Single-residue edits of a minibinder against S-adenosylmethionine decarboxylase proenzyme

The target was S-adenosylmethionine decarboxylase proenzyme from Pseudomonadota.

Target sequence: MPNTLTHAQVVPATTDCWPTHENLHPESVDAQDHFITRDGVTFAGSHLIIDLWQATKLDDLQLMEQTLRDAVEVAGATLLHIHLHHFTPNGGISGVAVLAESHISVHTWPERNFAAFDVFMCGDAEPHQAIPILEQAFTPTRTDVSDLMRGKVSK

Starting binder sequence: NKTVDTLRRMYRKLREAARADARRGEPPDKYTAYRARAFILFFLMRGGPSDPEVQEGFRYALRVVAAAR

A model of the two together, with the target as the first chain:
Amino acid sequence: MPNTLTHAQVVPATTDCWPTHENLHPESVDAQDHFITRDGVTFAGSHLIIDLWQATKLDDLQLMEQTLRDAVEVAGATLLHIHLHHFTPNGGISGVAVLAESHISVHTWPERNFAAFDVFMCGDAEPHQAIPILEQAFTPTRTDVSDLMRGKVSK
Amino acid sequence: NKTVDTLRRMYRKLREAARADARRGEPPDKYTAYRARAFILFFLMRGGPSDPEVQEGFRYALRVVAAAR
């Protein structure tokens, strides 16, 4: 863990039961606090806001589920749960994929050929890898991506 | 190697889907074809890893796409 912070932070739980024996004085024991440092900036994770314009197949529930599963795989994350709701008839899909370290959410407007995805991933996951998977499935003519750093540490 | 591990898992899932289609007496359906294309895309994005199982998966995915209707 880089020690650029001005105060101690509560670190995320390990993969086992949290907490340790002496929880009154939390510390970074194994140096894995899930923050990453990229280009001199330390932050908790990347939050991608992805807009697919002039997209297709946005009401296909089975394709959406399979595409989200593939996106999680290539991004290097672990899927815990996926819940999709299909608004019938002719309605879009809204849903969430809950990941071990993050989430993906989706909402589609098939009548406008538009889909909005949120991809938030912590640690060393690679959420940008999801973008080509989404594009292959839904064939947009334009993809707008905003990449926001969450939990950015000053300096 | 994390990329190789990911491609191996994707290949296993693709093979299972294609075999399920075959047990029903059918060519790969469109969803199986999307799995194959996802494999091919990621394989190429990562430079075509030389791992023998992943190379086998690439050839398999190409056959799936060719066979799908």
């Amino acid at each position: 863990m880089p020690n650029t912070l001005t105060h101690a932070q509560v670190v995320p739980a390990t993969t086992d039961c949290w907490p340790t024996h002496e929880n009154l004085h939390p510390e970074s024991v194994d140096a894995q606090d899930h923050f990453i440092t990229r280009d001199g900036v330390t932050f908790a994770g990347s939050h991608l806001i992805i807009d697919l314009w002039q997209a297709t197949k946005l009401d296909d529930l089975q394709l959406m589920e399979q595409t989200l599963r593939d996106a999680v795989e290539v991004a290097g994350a672990t899927l815990l749960h996926i819940h999709l709701h299909h608004f019938t008839p002719n309605g879009g899909i809204s849903g969430v994929a809950v990941l071990a370290e993050s989430h993906i959410s989706v909402h589609t407007w098939p009548e406008r050929n538009f889909a909005a995805f949120d991809v938030f991933m912590c640690g060393d996951a690679e959420p940008h890898q999801a973008i080509p998977i989404l594009e292959q499935a839904f064939t947009p003519t334009r993809t707008d991506v905003s990449d926001l750093m969450r939990g950015k540490v000053s300096k | 190697n994390k990329t190789v591990d990911t491609l191996r898992r994707m290949y296993r899932k693709l093979r299972e889907a294609a075999r399920a289609d075959a047990r029903r007496g059918e060519p790969p359906d469109k969803y199986t074809a999307y799995r194959a294309r996802a494999f091919i895309l990621f394989f190429l994005m990562r430079g075509g890893p030389s791992d023998p199982e992943v190379q086998e998966g690439f050839r398999y995915a190409l056959r799936v796409v060719a066979a799908a209707r």

All structures were computed, and every outcome was inferred from them rather than measured.

The first mutant carried p.Tyr31Arg in helix 2 of the binder. Tyr31 had hydrogen-bonded to the target's Asp60, rested against its Asp60, Gln62 and Leu63, and made a backbone hydrogen bond to its Gln66. The edit was predicted to be deleterious, and the starting design remained the parent sequence. The mutant could not be placed reliably on the target. Although arginine can pair with aspartate, its flexible chain probably made a poor substitute for a flat ring at this site.

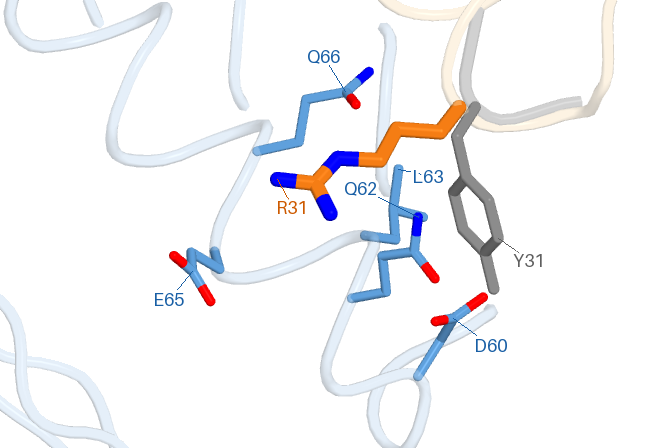
The p.Tyr31Arg edit laid onto the parent's pose, with the old side chain gray, the new one orange, and target residues Asp60, Gln62, Leu63, Glu65 and Gln66 blue. Here and below, any dashes link polar atoms that lie close in one sampled model; only those that persist from model to model count as bonds in the text.

In helix 1, p.Thr6Tyr replaced a small binder residue that had sat against the target's Glu73. This edit was predicted to be deleterious and was dropped. No dependable binding arrangement emerged, so the new contacts were unknown. A bulky aromatic ring may have been too large for the space between this helix and the target.

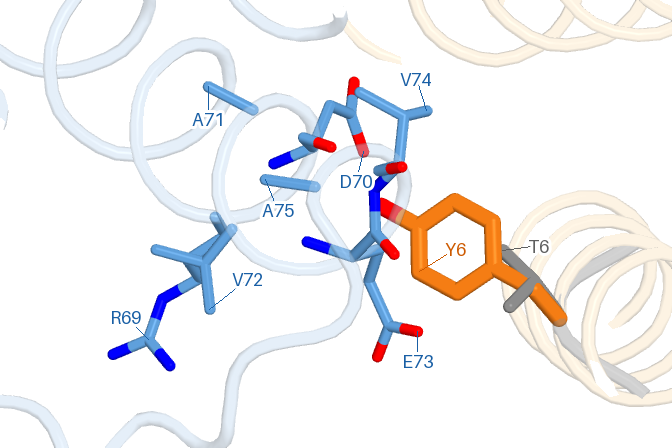
The p.Thr6Tyr edit laid onto the parent's pose, beside target residues Arg69 through Ala75.

The edit p.Arg35Lys changed a helix 2 residue that had leaned on the target's Gln66. It was predicted to be beneficial, and the mutant became the parent sequence. Lys35 still met Gln66, while the binder's Ala38 lost its contact with the target's Asp70. These contacts did not explain the gain, though a slimmer side chain with the same positive charge may have fitted more easily.

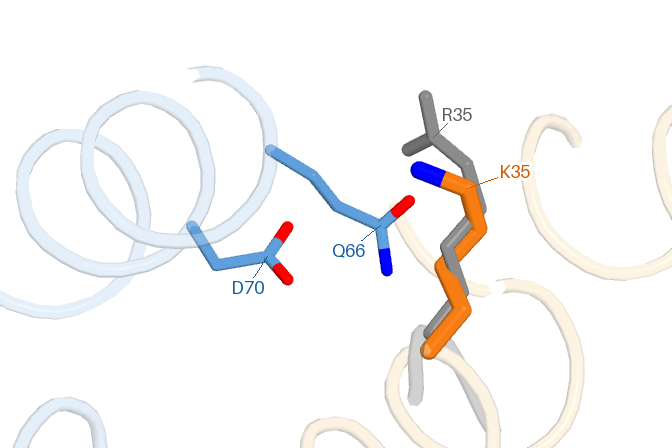
The p.Arg35Lys edit with target residues Gln66 and Asp70.

At the same position, p.Lys35His exchanged the lysine lying against the target's Gln66 for an imidazole ring. The prediction was deleterious, so Lys35 stayed. The mutant's placement on the target was uncertain. Histidine is shorter than lysine or arginine and mostly uncharged, which suggested that the site favored reach, positive charge or both, perhaps because the target's Asp70 lay nearby.

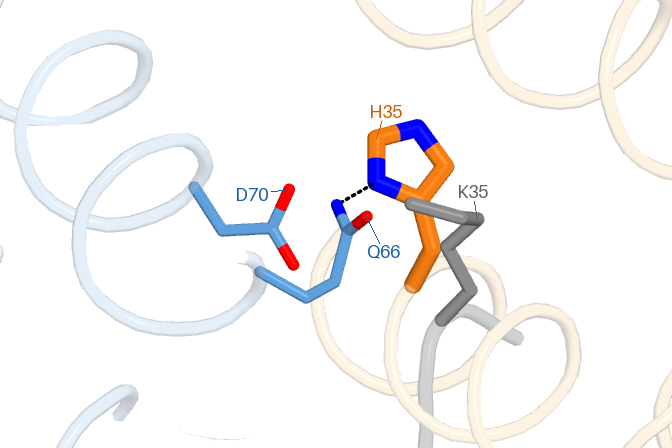
The p.Lys35His edit with target residues Gln66 and Asp70.

Farther along helix 2, p.Arg46Lys altered a residue that had formed a salt bridge with the target's Glu126. This edit was predicted to be beneficial and joined Lys35 in the parent sequence. Lys46 hydrogen-bonded to the target's Gln129 in place of the salt bridge, and the binder's Leu41 gained contact with the target's Ile133. The shorter side chain may have let this part of the binder settle better against the target helix bearing those residues.

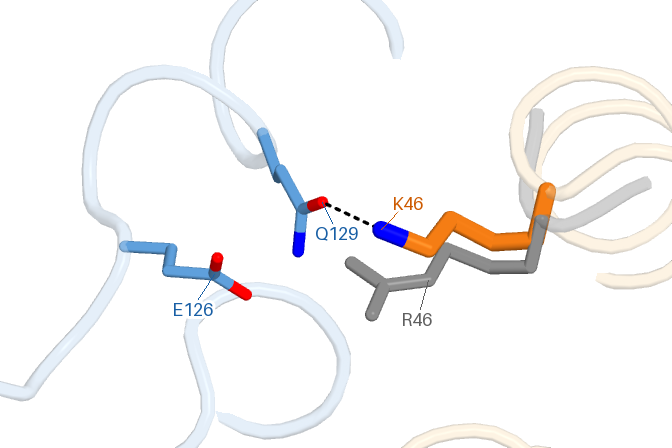
The p.Arg46Lys edit with target residues Glu126 and Gln129.

The next mutant carried p.Tyr34His in helix 2, where the tyrosine had nestled among the target's Lys57, Leu63, Gln136 and Ala137. It was predicted to be deleterious and was not kept. On the target, His34 retained Leu63 and Ala137 and picked up Gln66, but no longer reached Lys57 or Gln136. The smaller, more polar ring probably spanned this patch less well.

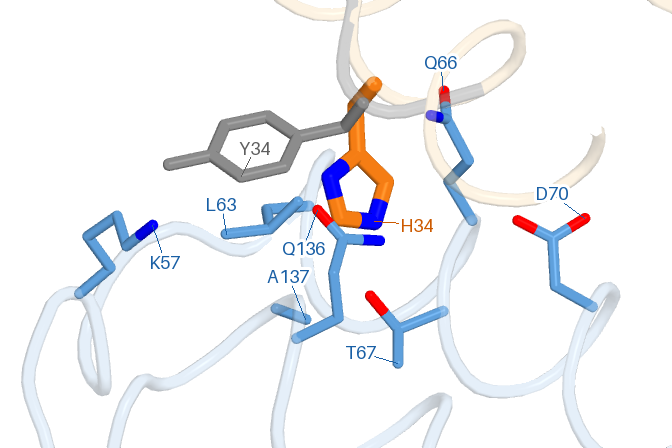
The p.Tyr34His edit among target residues including Lys57, Leu63, Gln66, Gln136 and Ala137.

With p.Tyr31Glu, an acidic residue replaced the binder tyrosine that had engaged the target's Asp60, Gln62, Leu63 and Gln66. The effect was predicted to be strongly deleterious, and Tyr31 was retained. The modelled complex was too uncertain for contacts to be read. Glutamate, like arginine, removed the ring, and it would also have put a negative charge near Asp60, which may explain why it fared worse.

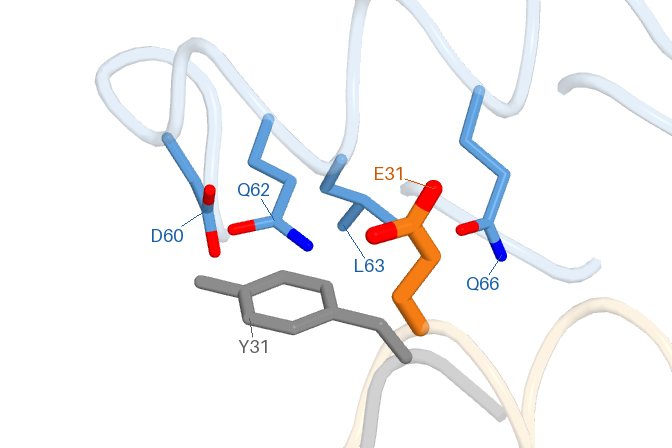
The p.Tyr31Glu edit laid onto the parent's pose, with target residues Asp60, Gln62, Leu63 and Gln66.

The edit p.Met45Val shortened a helix 2 side chain that had lain across the target's Gln129 and Pro132. It was predicted to be strongly deleterious, leaving the parent sequence unchanged. No trustworthy pose was obtained. Valine is hydrophobic, but it branches close to the backbone and is less suited to helices, so it may have both fallen short of the target and unsettled the binder.

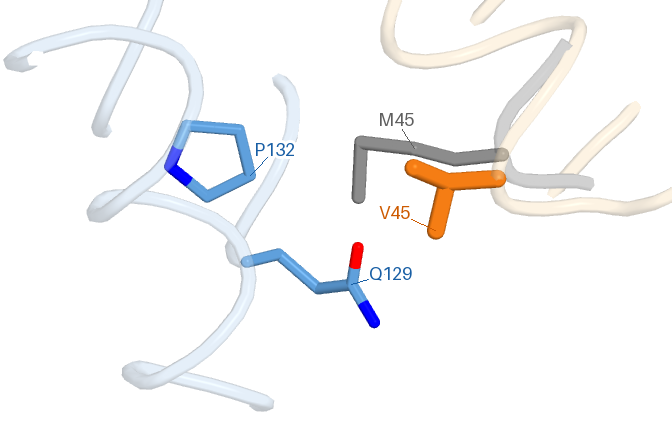
The p.Met45Val edit with target residues Gln129 and Pro132.

Another mutant, p.Met45Ile, replaced the same methionine at its contact with the target's Gln129 and Pro132. This was predicted to be deleterious, though less so than valine, and Met45 stayed. Ile45 touched only Pro132. The binder's Lys46 traded its hydrogen bond to Gln129 for a salt bridge with the target's Glu126, while binder residues Tyr34 and Leu41 lost the target's Gln136 and Ile133, respectively. Both replacements pointed to a preference for a long, unbranched side chain here.

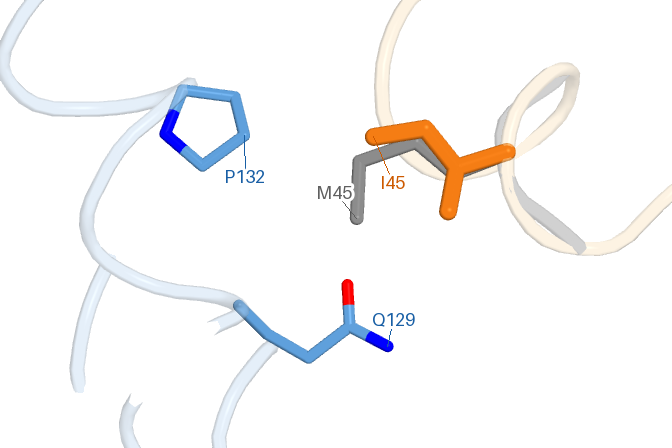
The p.Met45Ile edit, with the parent binder laid onto the new pose, beside target residues Gln129 and Pro132.

In p.Tyr34Leu, an aliphatic side chain took the place of the binder ring that had contacted the target's Lys57, Leu63, Gln136 and Ala137. A strongly deleterious effect was predicted, and the edit was set aside. The mutant had no well-defined position on the target. Since histidine had cost less, a flat ring or a polar group seemed to matter more here than hydrophobicity alone.

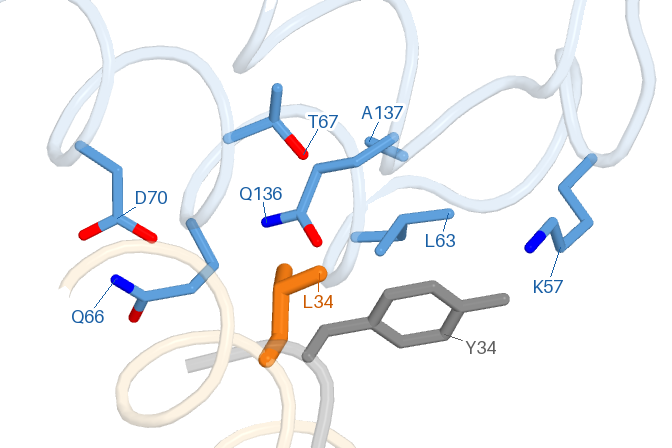
The p.Tyr34Leu edit among target residues including Lys57, Leu63, Gln136 and Ala137.

The edit p.Phe42Leu changed a helix 2 residue that had pressed against the target's Val74. It was predicted to be strongly deleterious, so the parent sequence kept Phe42. New contacts could not be assigned with confidence. Leucine preserved the nonpolar character but probably lacked the reach and broad face needed to cover the valine.

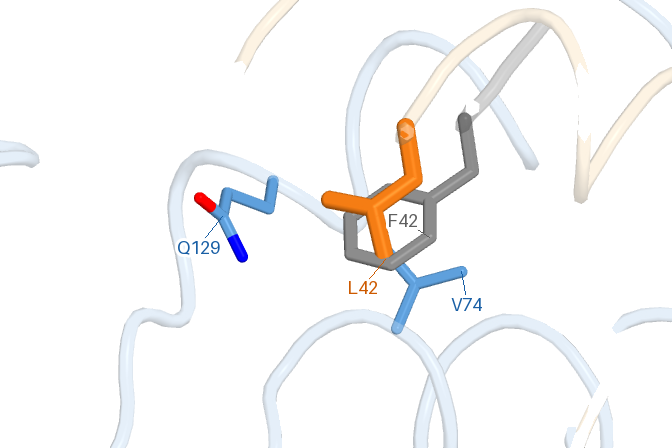
The p.Phe42Leu edit with target residues Val74 and Gln129.

At the neighboring binder position, p.Leu41Ala trimmed a side chain that had touched the target's Pro132 and Ile133. The edit was predicted to be neutral and was not carried forward. Ala41 met the target's Gln136 instead, and the binder's Tyr34 lost that residue. Meanwhile, binder residues Thr6 and Phe42 gained contacts with the target's Val74 and Gln129, respectively. Small adjustments across the interface may have made up for the missing leucine.

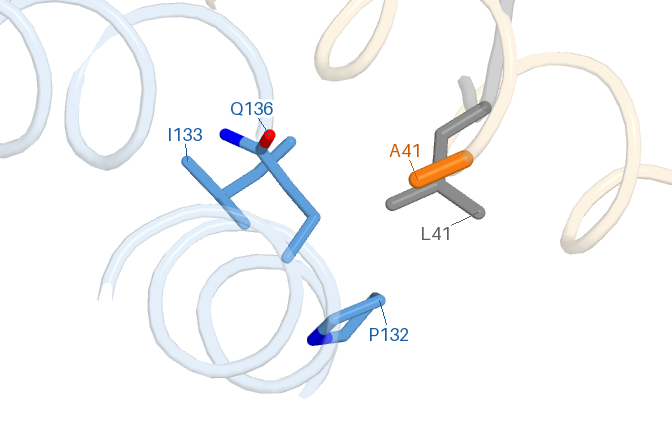
The p.Leu41Ala edit with target residues Pro132, Ile133 and Gln136.

In helix 1, p.Asp5Arg reversed the charge of a binder residue that had made no lasting contact with the target. The change was predicted to be beneficial and entered the parent sequence alongside Lys35 and Lys46. Arg5 made no persistent contact either, so direct interactions did not account for the result. One possibility was better long-range attraction to a target surface carrying Asp70, Glu73 and Asp124.

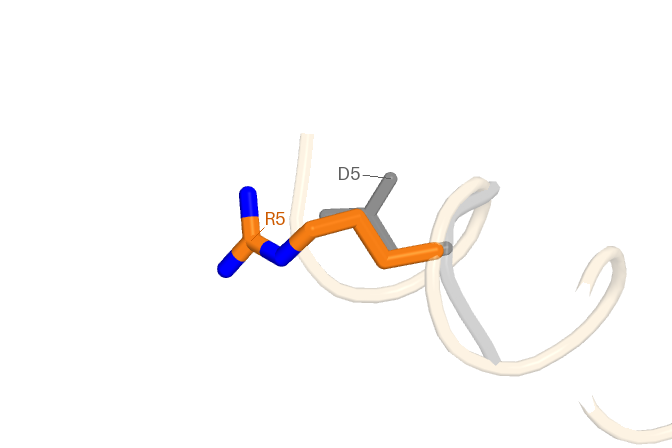
The p.Asp5Arg edit, with no target residue close enough to be drawn.

The edit p.Arg69Gln removed a positive charge from the binder's C-terminal loop, where the arginine had had no regular partner on the target. It was predicted to be neutral, and Arg69 remained. Gln69 likewise stayed free of the target, consistent with a chain end that contributed little to the interface.

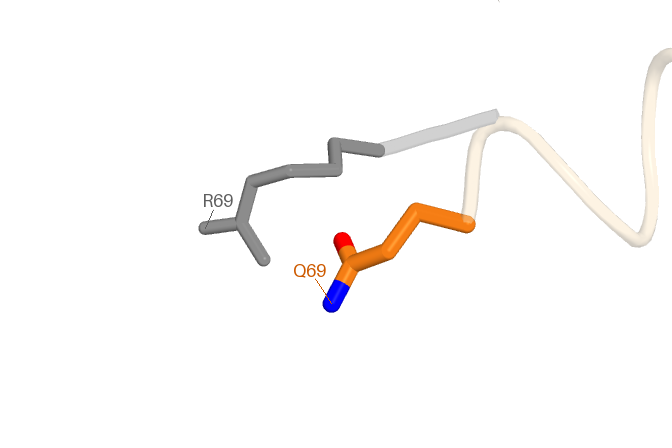
The p.Arg69Gln edit, with no target residue near enough to show.

The mutant p.Tyr34Phe lacked the hydroxyl of a binder tyrosine that, in the current parent sequence, had contacted the target's Lys57, Leu63 and Ala137. The edit was predicted to be strongly deleterious and was discarded. Phe34 kept those contacts and added the target's Gln136, so the contacts did not explain the loss. Taken with histidine and leucine, the result suggested that the site favored a ring bearing a polar group, although no hydrogen bond had been identified for Tyr34.

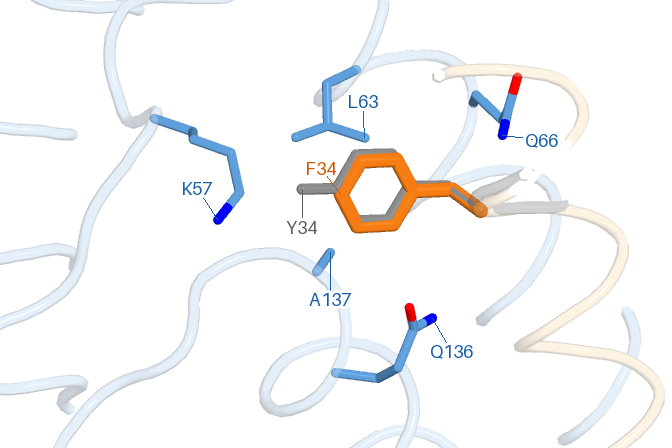
The p.Tyr34Phe edit with target residues Lys57, Leu63, Gln66, Gln136 and Ala137.

In helix 3, p.Leu62Arg put a charged side chain in place of a binder leucine that had not consistently touched the target. This was predicted to be beneficial, and the mutant became the parent sequence. Arg62 also lacked a stable target partner, leaving the gain unexplained by contacts. The added positive charge may have complemented the acidic target surface, or arginine may have suited the binder's own fold better.

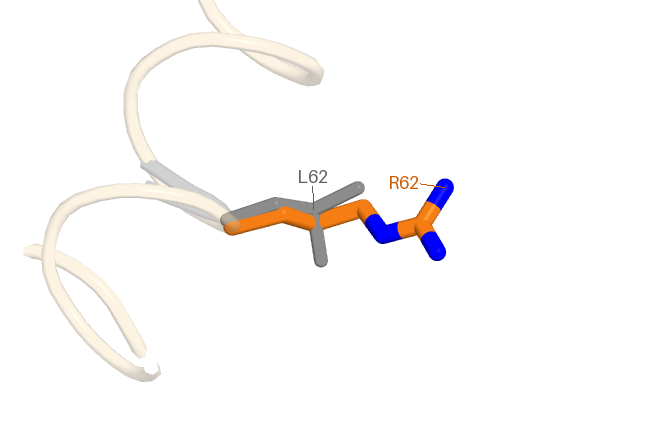
The p.Leu62Arg edit, with no target residue close enough to be drawn.

The edit p.Lys13Arg changed a helix 1 residue that had formed a salt bridge with the target's Glu73. It was predicted to be deleterious, and Lys13 was kept. Arg13 made the same salt bridge, and the binder's Lys35 gained a hydrogen bond to the target's Gln66, so the contacts gave no clear reason for the decline. The larger charged group may have fitted less comfortably beside the binder's Arg9, which also paired with Glu73.

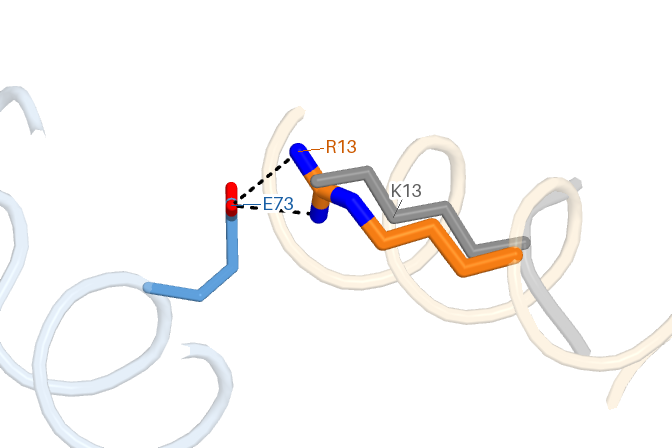
The p.Lys13Arg edit with target residue Glu73.

The best design overall combined p.Asp5Arg, p.Arg35Lys, p.Arg46Lys and p.Leu62Arg. Together these edits were predicted to be strongly beneficial relative to the starting design, and the interface was modelled with confidence.

Final binder sequence: NKTVRTLRRMYRKLREAARADARRGEPPDKYTAYKARAFILFFLMKGGPSDPEVQEGFRYARRVVAAAR

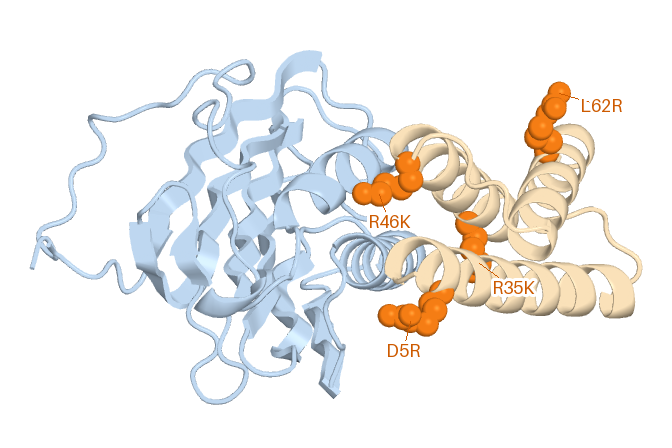
The whole final complex, with the target pale blue, the binder pale orange, and the side chains that differ from the start as orange spheres.

The predictions favored an interface carried by binder helix 2, with tyrosine at position 31 against the target's Asp60, Gln62 and Leu63, and tyrosine at 34 among its Lys57, Leu63, Gln136 and Ala137. They also favored phenylalanine at 42 over the target's Val74 and methionine at 45 across its Gln129 and Pro132. Every replacement tried at these positions was predicted to be deleterious, whereas binder position 41 tolerated alanine.

Around this core, the predictions favored positive side chains. Lysine was preferred to arginine at binder positions 13, 35 and 46, facing the target's Glu73, Gln66 and Gln129, respectively. Binder residues Lys2, Arg9 and Lys30 formed salt bridges with the target's Asp124, Glu73 and Asp60, in that order, but were never varied. Arginine was favored at binder positions 5 and 62, outside direct contact. The changes to avoid in the binder were a bulky ring at 6, a charged residue in place of the ring at 31, histidine at 35, leucine at 42, branching near the backbone at 45, and loss of the tyrosine at 34, even to phenylalanine.